# Mutating an antibody Fv against an FCP1 homology domain

The target is an FCP1 homology domain-containing protein from unclassified Elusimicrobiota.

Target sequence: MNIAIDIDDTVTAMPEFFKALTETFAKKGHQVHIVTSRAEVGENRKKTIEELSGLGVVFHKLYFLPTQSIAEETCPHQELDWYNKYLHQKVAYCLQNDISVYFDDDPKVIELFKKFAPKIKILQPVK

Starting Fv, numbered sequentially along VH and along VL: VH: EVKLDETGGGLVQPGRPMKLSCVASGFESEKREMNWVRQSPEKGLEWVAQIRNPKLKSETYYSDSVKGRFTISRDDSKSSVYLQMNNLRVEDMGIYYCTGFQNLRWYWGQGTSVTVSS VL: DVVMTQTPLSLPVSLGDQASISCRSSQSLVFIWGPDVNRWYLQKPGQSPKVLIYKVSNRASGVPDRFSGSGSGTDFTLKISRVEAEDLGVYFCSQELDVPITFGGGTKLEIK

This is the structural model for those sequences.
């Protein structure tokens, strides 16, 4: 199966859990995707990879959301406001990559998945 | 009517600073990423800097040619974006445009001219 | 950085002619869930650039249907089916998928 995981306030809120989860899933031949709203500029990709490696998180794909302008240009649901269009890029990525389970802490993202990708199982770290 | 109005250009000697301003009206600049793009005969159109939406922490990015010398900033209470240009070089000369995107429309100001000469 | 290469640099035409402008990117512009992210601009004399085409083939609001865009991956084309006087100026292609945003060198569409 293919799983996807947000970094900030998901992996970073429970780093030992996601270390164990991603190690186990990778060993069983599952694909682990990281999907982040961090900007992909300068050294941010390299620094993000180093951070994830330092946390012991195993992944096969690392995806940075496109900019707000691209999100608004490309979103298939133009009736959404700008922030929902930006976050919907997580939904679009998961649909395109056949993600079965997605982990994210953000209630807004969860609402978007419930509406636009209801077959994808959403798991939220609850505070 | 949407308007992006650049000001602050002019003649400046190499090594000196200059600050450009962009005032937005009819445009929700406080909810948008904003860019500076410059144009010169020798290099054409060249992206200079971007500042992200405040909801995305107003993170800033620079082209390699200006990194360390230029600073983009915003004052959303004045619907304004700024470009502080330090240690100006002859190759920084050109027309500077403020740009934004809203509702499938791309807005460019009229530009402000920067001349770097002794 | 993605290099955008336009050809031709100058395109002399008569009014009513068809015009075609080519743009090539040094890297694929494929977008994972939609059309490639490529854009075309027109800059008329004394004006700032204005968007004509976005996402390869979508006309911006108010752009006449005589303008069409096509292409994929690294090769993109702008066509004007019947050139009118208001179409004269410099055309730029761009990629804006990530920063740094990069532009082609421009194609001047001018009367023979």
């Amino acid at each position: 199966m293919n799983i996807a995981i947000d970094i900030d306030d998901t992996v970073t809120a429970m780093p030992e859990f996601f270390k164990a989860l991603t190690e186990t899933f990778a060993k069983k031949g599952h694909q682990v995707h990281i999907v982040t709203s961090r900007a992909e500029v300068g050294e941010n990709r390299k620094k993000t990879i180093e951070e994830l490696s330092g946390l012991g998180v195993v992944f096969h794909k690392l995806y940075f959301l496109p900019t707000q302008s691209i999100a608004e240009e490309t979103c298939p649901h133009q009736e959404l406001d700008w922030y929902n269009k930006y976050l919907h890029q997580k939904v679009a990525y998961c649909l395109q990559n056949d993600i079965s389970v997605y982990f994210d802490d953000d209630p807004k993202v969860i609402e978007l998945f419930k509406k636009f990708a209801p077959k994808i199982k959403i798991l939220q770290p609850v505070k | 009517e949407v308007k992006l109005d650049e000001t602050g250009g002019g003649l400046v000697q190499p090594g000196r600073p200059m600050k450009l301003s962009c005032v937005a009206s009819g445009f929700e600049s406080e909810k948008r990423e904003m860019n500076w793009v410059r144009q010169s005969p020798e290099k054409g159109l060249e992206w200079v800097a971007q500042i992200r939406n405040p909801k995305l922490k107003s993170e800033t990015y620079y082209s390699d040619s200006v990194k360390g010398r230029f600073t983009i900033s915003r004052d959303d209470s004045k619907s304004s974006v700024y470009l502080q240009m330090n240690n100006l070089r002859v190759e920084d000369m050109g027309i500077y445009y403020c740009t934004g995107f809203q509702n499938l429309r791309w807005y460019w100001g009229q530009g402000t001219s920067v001349t770097v000469s002794s | 950085d993605v290099v955008m290469t336009q050809t031709p640099l100058s395109l002399p035409v008569s009014l009513g002619d068809q015009a075609s402008i080519s743009c090539r990117s040094s890297q694929s512009l494929v977008f994972i869930w939609g059309p490639d992210v490529n854009r075309w601009y027109l800059q008329k004399p004394g004006q700032s650039p204005k968007v004509l085409i976005y996402k390869v083939s979508n006309r911006a609001s108010g752009v006449p249907d005589r303008f069409s865009g096509s292409g994929s991956g690294t090769d993109f084309t702008l066509k004007i089916s019947r050139v009118e006087a208001e179409d004269l100026g410099v055309y730029f292609c761009s990629q804006e998928l990530d920063v740094p945003i990069t532009f082609g060198g421009g194609t001047k569409l001018e009367i023979k």

All structures and changes in binding described here are computed predictions, and none has been checked by experiment.

## Design 1

VH Lys31 to Asn is predicted to be tolerated, with no real gain. Both residues hydrogen-bond to target Gln68 through their backbone, which probably explains why the side chain matters little. The starting Fv remains the template, the best design so far.

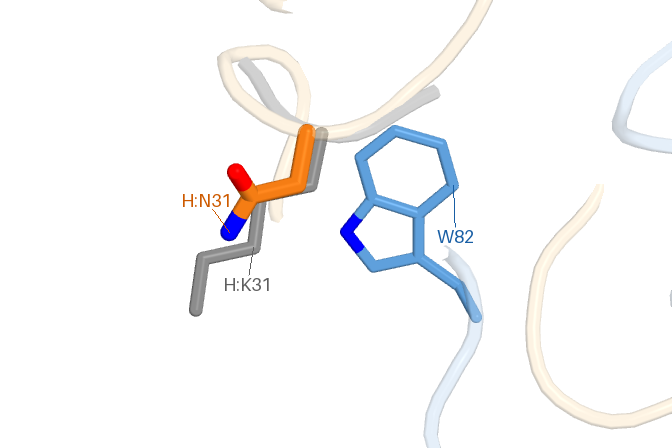
VH Lys31 to Asn near target Trp82, with the old side chain gray, the new one orange and the target blue. Throughout, dashed lines are the polar contacts of just the one model drawn; the text follows the consensus of the predictions, so the two can differ.

## Design 2

Together, VH Lys31 to Leu, VH Leu56 to Tyr and VL Phe31 to Trp are predicted to be severely damaging. In the template, VH Leu56 rests against target Tyr86, and VL Phe31 against target Pro66, Ile70 and Thr74. Larger rings may crowd these sites, but the mutant cannot be placed reliably on the target, so the cause is uncertain.

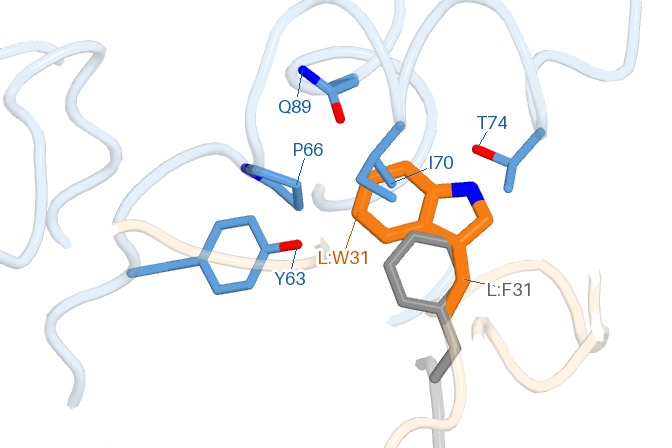
VL Phe31 to Trp, with target Pro66, Ile70 and Thr74.

## Design 3

VL Phe31 to Tyr is predicted to be tolerated. The ring keeps its packing, and the added hydroxyl allows a hydrogen bond to target Gln89. VL Lys55 meanwhile loses a bond to the backbone of target Glu73, perhaps cancelling the gain. The template stands.

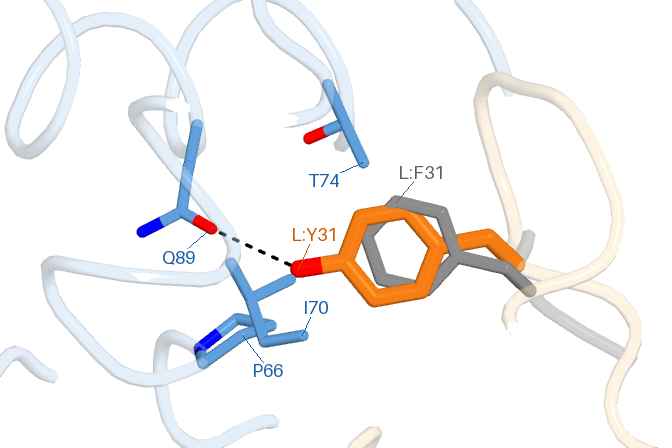
VL Phe31 to Tyr among target Pro66, Ile70, Thr74 and Gln89.

## Design 4

For VH Phe101 to Asp, the prediction is neutral. The ring lay across target Ser69, Glu72 and Glu73, whereas Asp hydrogen-bonds to Ser69 and brings a negative charge near Glu72. VH Glu33 loses a bond to target Ser69, but VL Arg39 gains one, and VH Leu104 meets target Glu73. These changes appear to balance, and the template is retained.

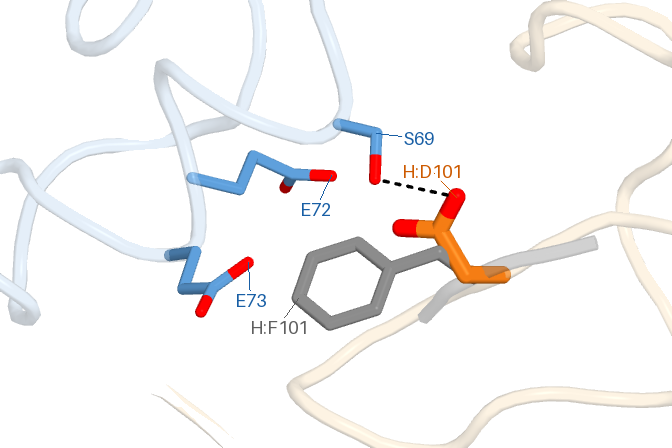
VH Phe101 to Asp beside target Ser69, Glu72 and Glu73.

## Design 5

Combining VH Glu33 to Ala, VH Arg52 to Lys and VH Asn53 to His is predicted to be severely damaging. The original residues supply hydrogen bonds to target Ser37, Thr67, Gln68, Ser69 and Tyr86. Disruption of this network is a plausible cause, although no dependable model of the complex emerges.

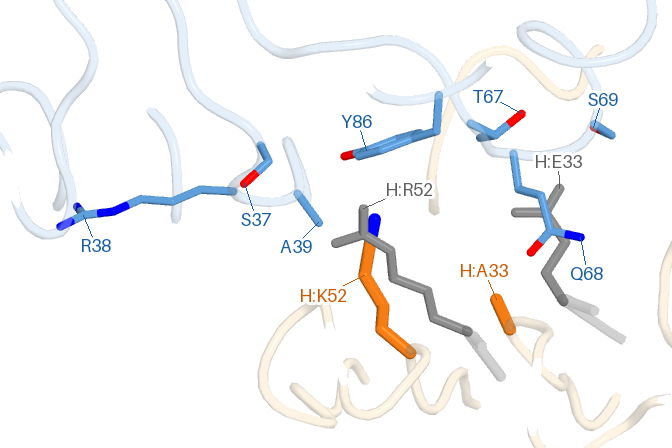
VH Glu33 to Ala and VH Arg52 to Lys, with target Ser37, Thr67, Gln68, Ser69 and Tyr86.

## Design 6

VH Glu33 to Asp, VH Phe101 to Tyr and VH Leu104 to Val are predicted to be tolerated as a set. The shorter Asp keeps only its backbone bond to target Gln68, and VH Asn53 loses its bond to that residue. Tyr preserves the ring contacts, while Val gives up only marginal ones. New packing on target Trp82, Ser69 and Ile70 may compensate. The template is unchanged.

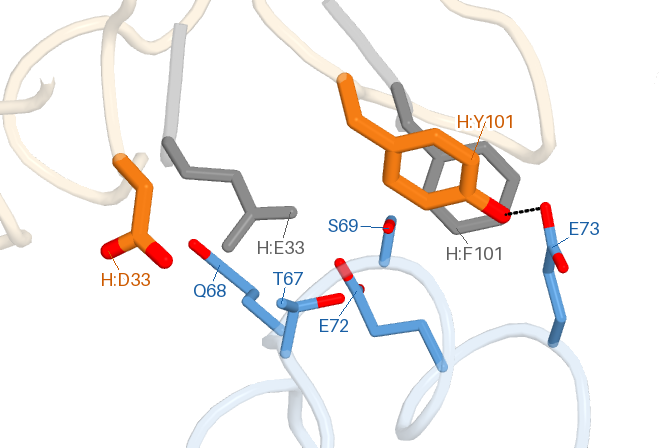
VH Glu33 to Asp and VH Phe101 to Tyr, with target Gln68, Ser69, Glu72 and Glu73.

## Design 7

VL Trp33 to Tyr is predicted to be advantageous. Trp lay against target Tyr63, Gln89, Ala92 and Tyr93. Tyr trades the two target tyrosines for Thr74, Cys75, Pro76 and His88, hydrogen-bonding to the His88 side chain and the backbones of His88 and Gln89. The smaller ring seems to reach a niche that satisfies its hydroxyl, and VL Ile32 and VL Leu97 also gain packing. This design becomes the template.

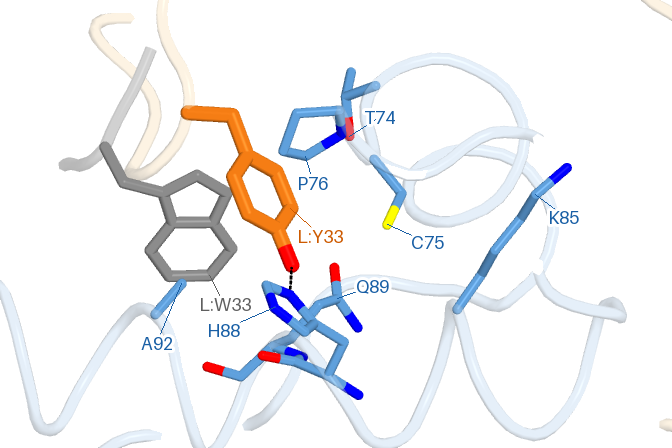
VL Trp33 to Tyr among target Thr74, Cys75, Pro76, His88 and Gln89.

## Design 8

With VH Phe101 to Leu, VL Arg39 to Phe and VL Leu97 to Asp, the predicted effect is severely damaging. VH Leu101 no longer reaches target Glu72, VL Phe39 replaces a salt bridge to target Glu73 with simple packing, and VL Asp97 leaves target Pro66 for Ile70. Removing an acid's partner and setting a charge against a hydrocarbon could both be costly, but their effects cannot be separated.

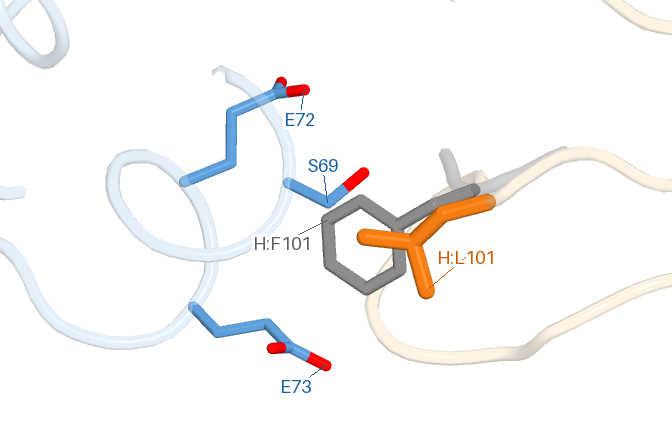
VH Phe101 to Leu, with target Ser69, Glu72 and Glu73.

## Design 9

VH Arg32 to Ser, VH Asn53 to Asp and VL Phe31 to Tyr are together predicted to be damaging. The VH mutations remove a salt bridge to target Glu72 and a hydrogen bond to target Gln68, and VH Glu33 loses bonds to target Thr67 and Ser69. Since VL Tyr31 alone is tolerated in design 3, the VH losses are the likelier cause.

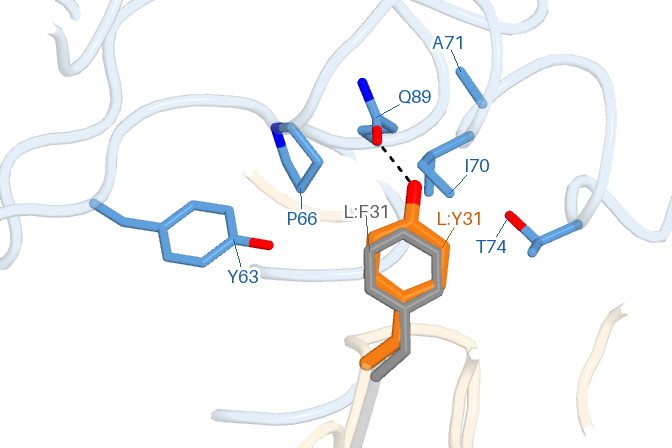
VL Phe31 to Tyr, with target Pro66, Ile70, Thr74 and Gln89.

## Design 10

VL Glu96 to Ala is predicted to be tolerated. Glu only grazes target Ile70, whereas Ala settles against it. Elsewhere, packing is gained on target Ser69 and lost on Glu73 and Pro66, apparently an even exchange. The mutation is not adopted here.

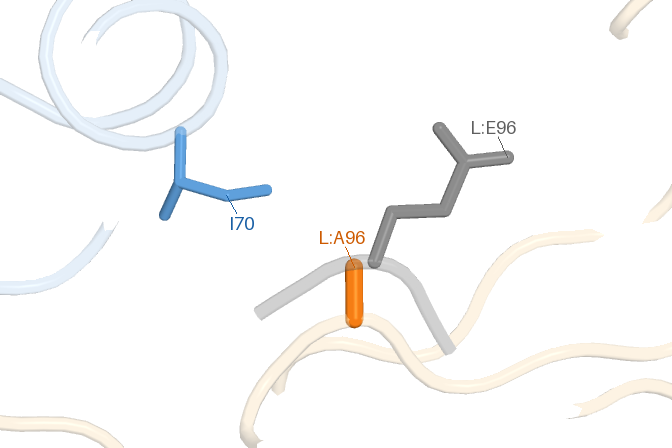
VL Glu96 to Ala beside target Ile70.

## Design 11

The combination of VH Arg32 to Tyr, VH Leu104 to Ile and VL Tyr33 to Lys is predicted to be severely damaging. Ile maintains contact with target Glu73, but the salt bridge to target Glu72 disappears and Lys finds no stable partner. A flexible, charged chain is probably a poor substitute for the ring beside target His88, though both losses may contribute.

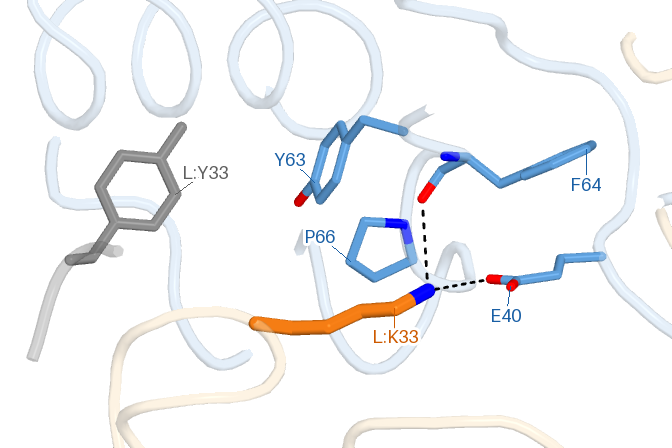
VL Tyr33 to Lys, with the template superimposed on the new pose, and target Glu40, Tyr63, Phe64 and Pro66.

## Design 12

VH Lys31 to Asn, VL Glu96 to Ala and VL Val99 to Leu are together predicted to be advantageous. Asn keeps the backbone bond to target Gln68 and now also bonds to target Trp82. Ala only brushes target Ile70. Leu retains packing on target Val41 and adds a main-chain hydrogen bond with target Glu40. The first two mutations are neutral singly, so the gain may come from Leu, untested alone, or from the combination. All three enter the template.

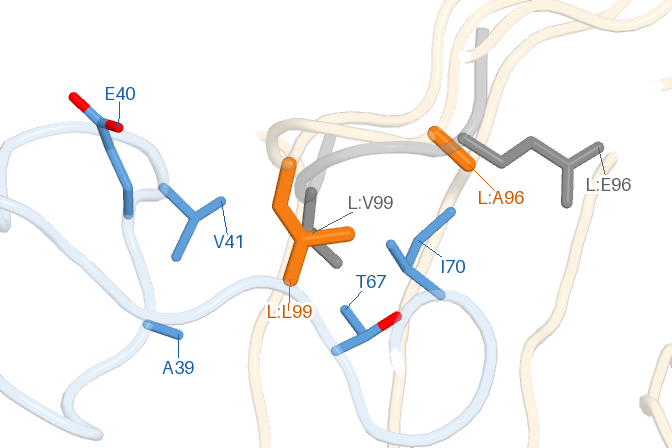
VL Val99 to Leu and VL Glu96 to Ala, with target Glu40, Val41 and Ile70.

## Design 13

VH Lys55 to Leu is predicted to be damaging. Lys lies along target Trp82 and Tyr83, but Leu reaches only Trp82, and VH Asn31 loses its bond to that ring. The length of lysine seems more useful here than added hydrophobicity.

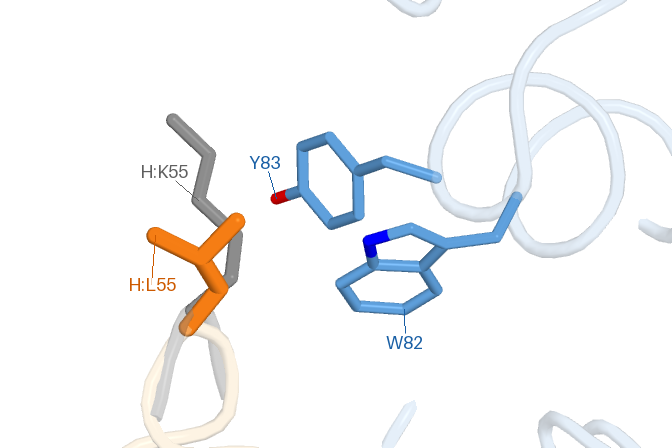
VH Lys55 to Leu beside target Trp82 and Tyr83.

## Design 14

Introducing VH Phe101 to Tyr, VL Phe31 to Tyr and VL Ile32 to Phe is predicted to be damaging. Local contacts do not explain this: all three keep their packing, VL Tyr31 bonds to target Gln89, and VL Phe32 adds target Tyr93. The extra bulk may shift the fit, since VH Asn31 and VH Glu33 lose bonds to target Trp82 and Gln68, respectively.

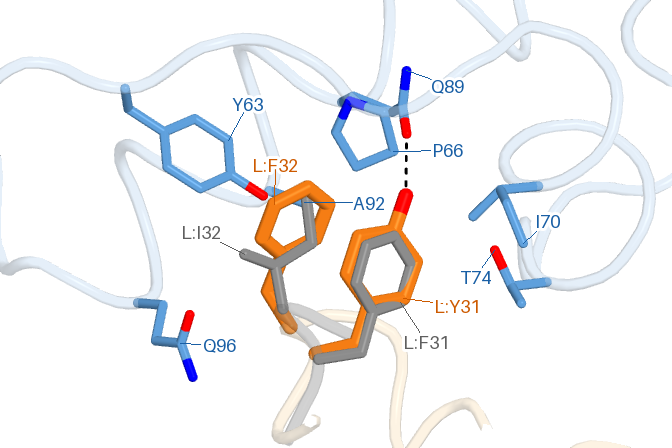
VL Phe31 to Tyr and VL Ile32 to Phe, with target Tyr63, Pro66, Gln89 and Ala92.

## Design 15

VH Arg32 to Met, VL Phe31 to Tyr and VL Tyr33 to His are predicted to be damaging as a group. Met cannot form the salt bridge to target Glu72, His leaves the niche at target His88, and VH Asn53 loses its bond to target Gln68. These losses presumably outweigh the bond from VL Tyr31 to target Gln89.

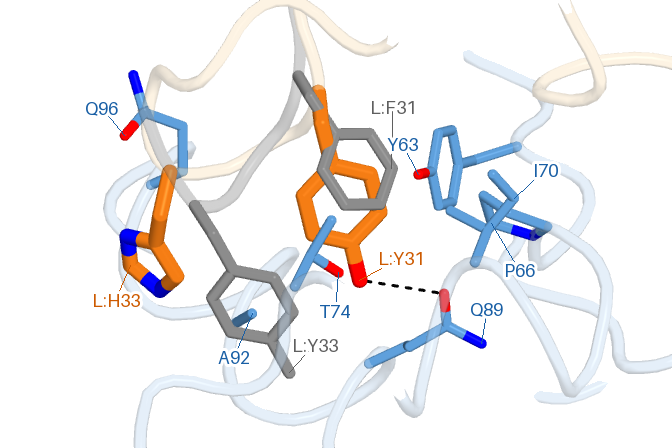
VL Tyr33 to His and VL Phe31 to Tyr, with target Thr74, Gln89, Ala92 and Gln96.

## What the predictions favor

Design 12 is the best overall and is predicted to bind far better than the starting Fv. It carries VH Lys31 to Asn, VL Trp33 to Tyr, VL Glu96 to Ala and VL Val99 to Leu.

Final sequence: VH: EVKLDETGGGLVQPGRPMKLSCVASGFESENREMNWVRQSPEKGLEWVAQIRNPKLKSETYYSDSVKGRFTISRDDSKSSVYLQMNNLRVEDMGIYYCTGFQNLRWYWGQGTSVTVSS VL: DVVMTQTPLSLPVSLGDQASISCRSSQSLVFIYGPDVNRWYLQKPGQSPKVLIYKVSNRASGVPDRFSGSGSGTDFTLKISRVEAEDLGVYFCSQALDLPITFGGGTKLEIK

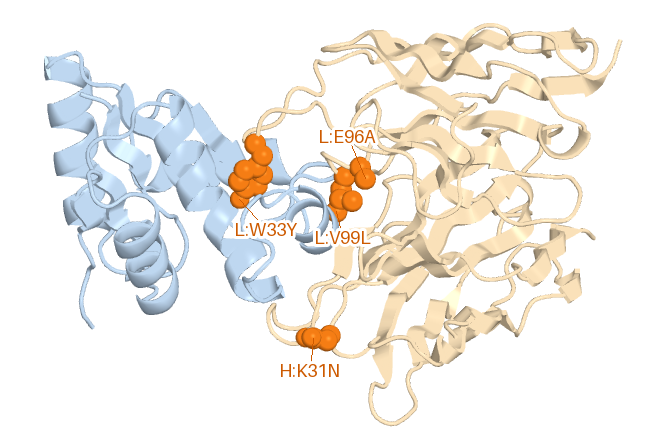
The final complex, with the target pale blue, the Fv pale orange and the mutated side chains as orange spheres.

The clearest predicted preference is for VL Tyr33, whose ring and hydroxyl suit the niche at target His88. Beside it, VL Phe31 and VL Ile32 provide nonpolar packing. VH Asn31, VL Ala96 and VL Leu99 are favored as a set.

In VH, the predictions favor keeping Arg32 opposite target Glu72, the long Lys55 across target Trp82 and Tyr83, and the hydrogen-bonding group of VH Glu33, Arg52 and Asn53. Of these, only Lys55 is tested alone, and Asp33 is tolerated in one combination. VH position 101 is more permissive, accepting a ring or Asp.

The models disfavor Leu at VH 55, along with combinations that remove VH Arg32 or VL Arg39, put Lys or His at VL 33, or enlarge several packed side chains at once.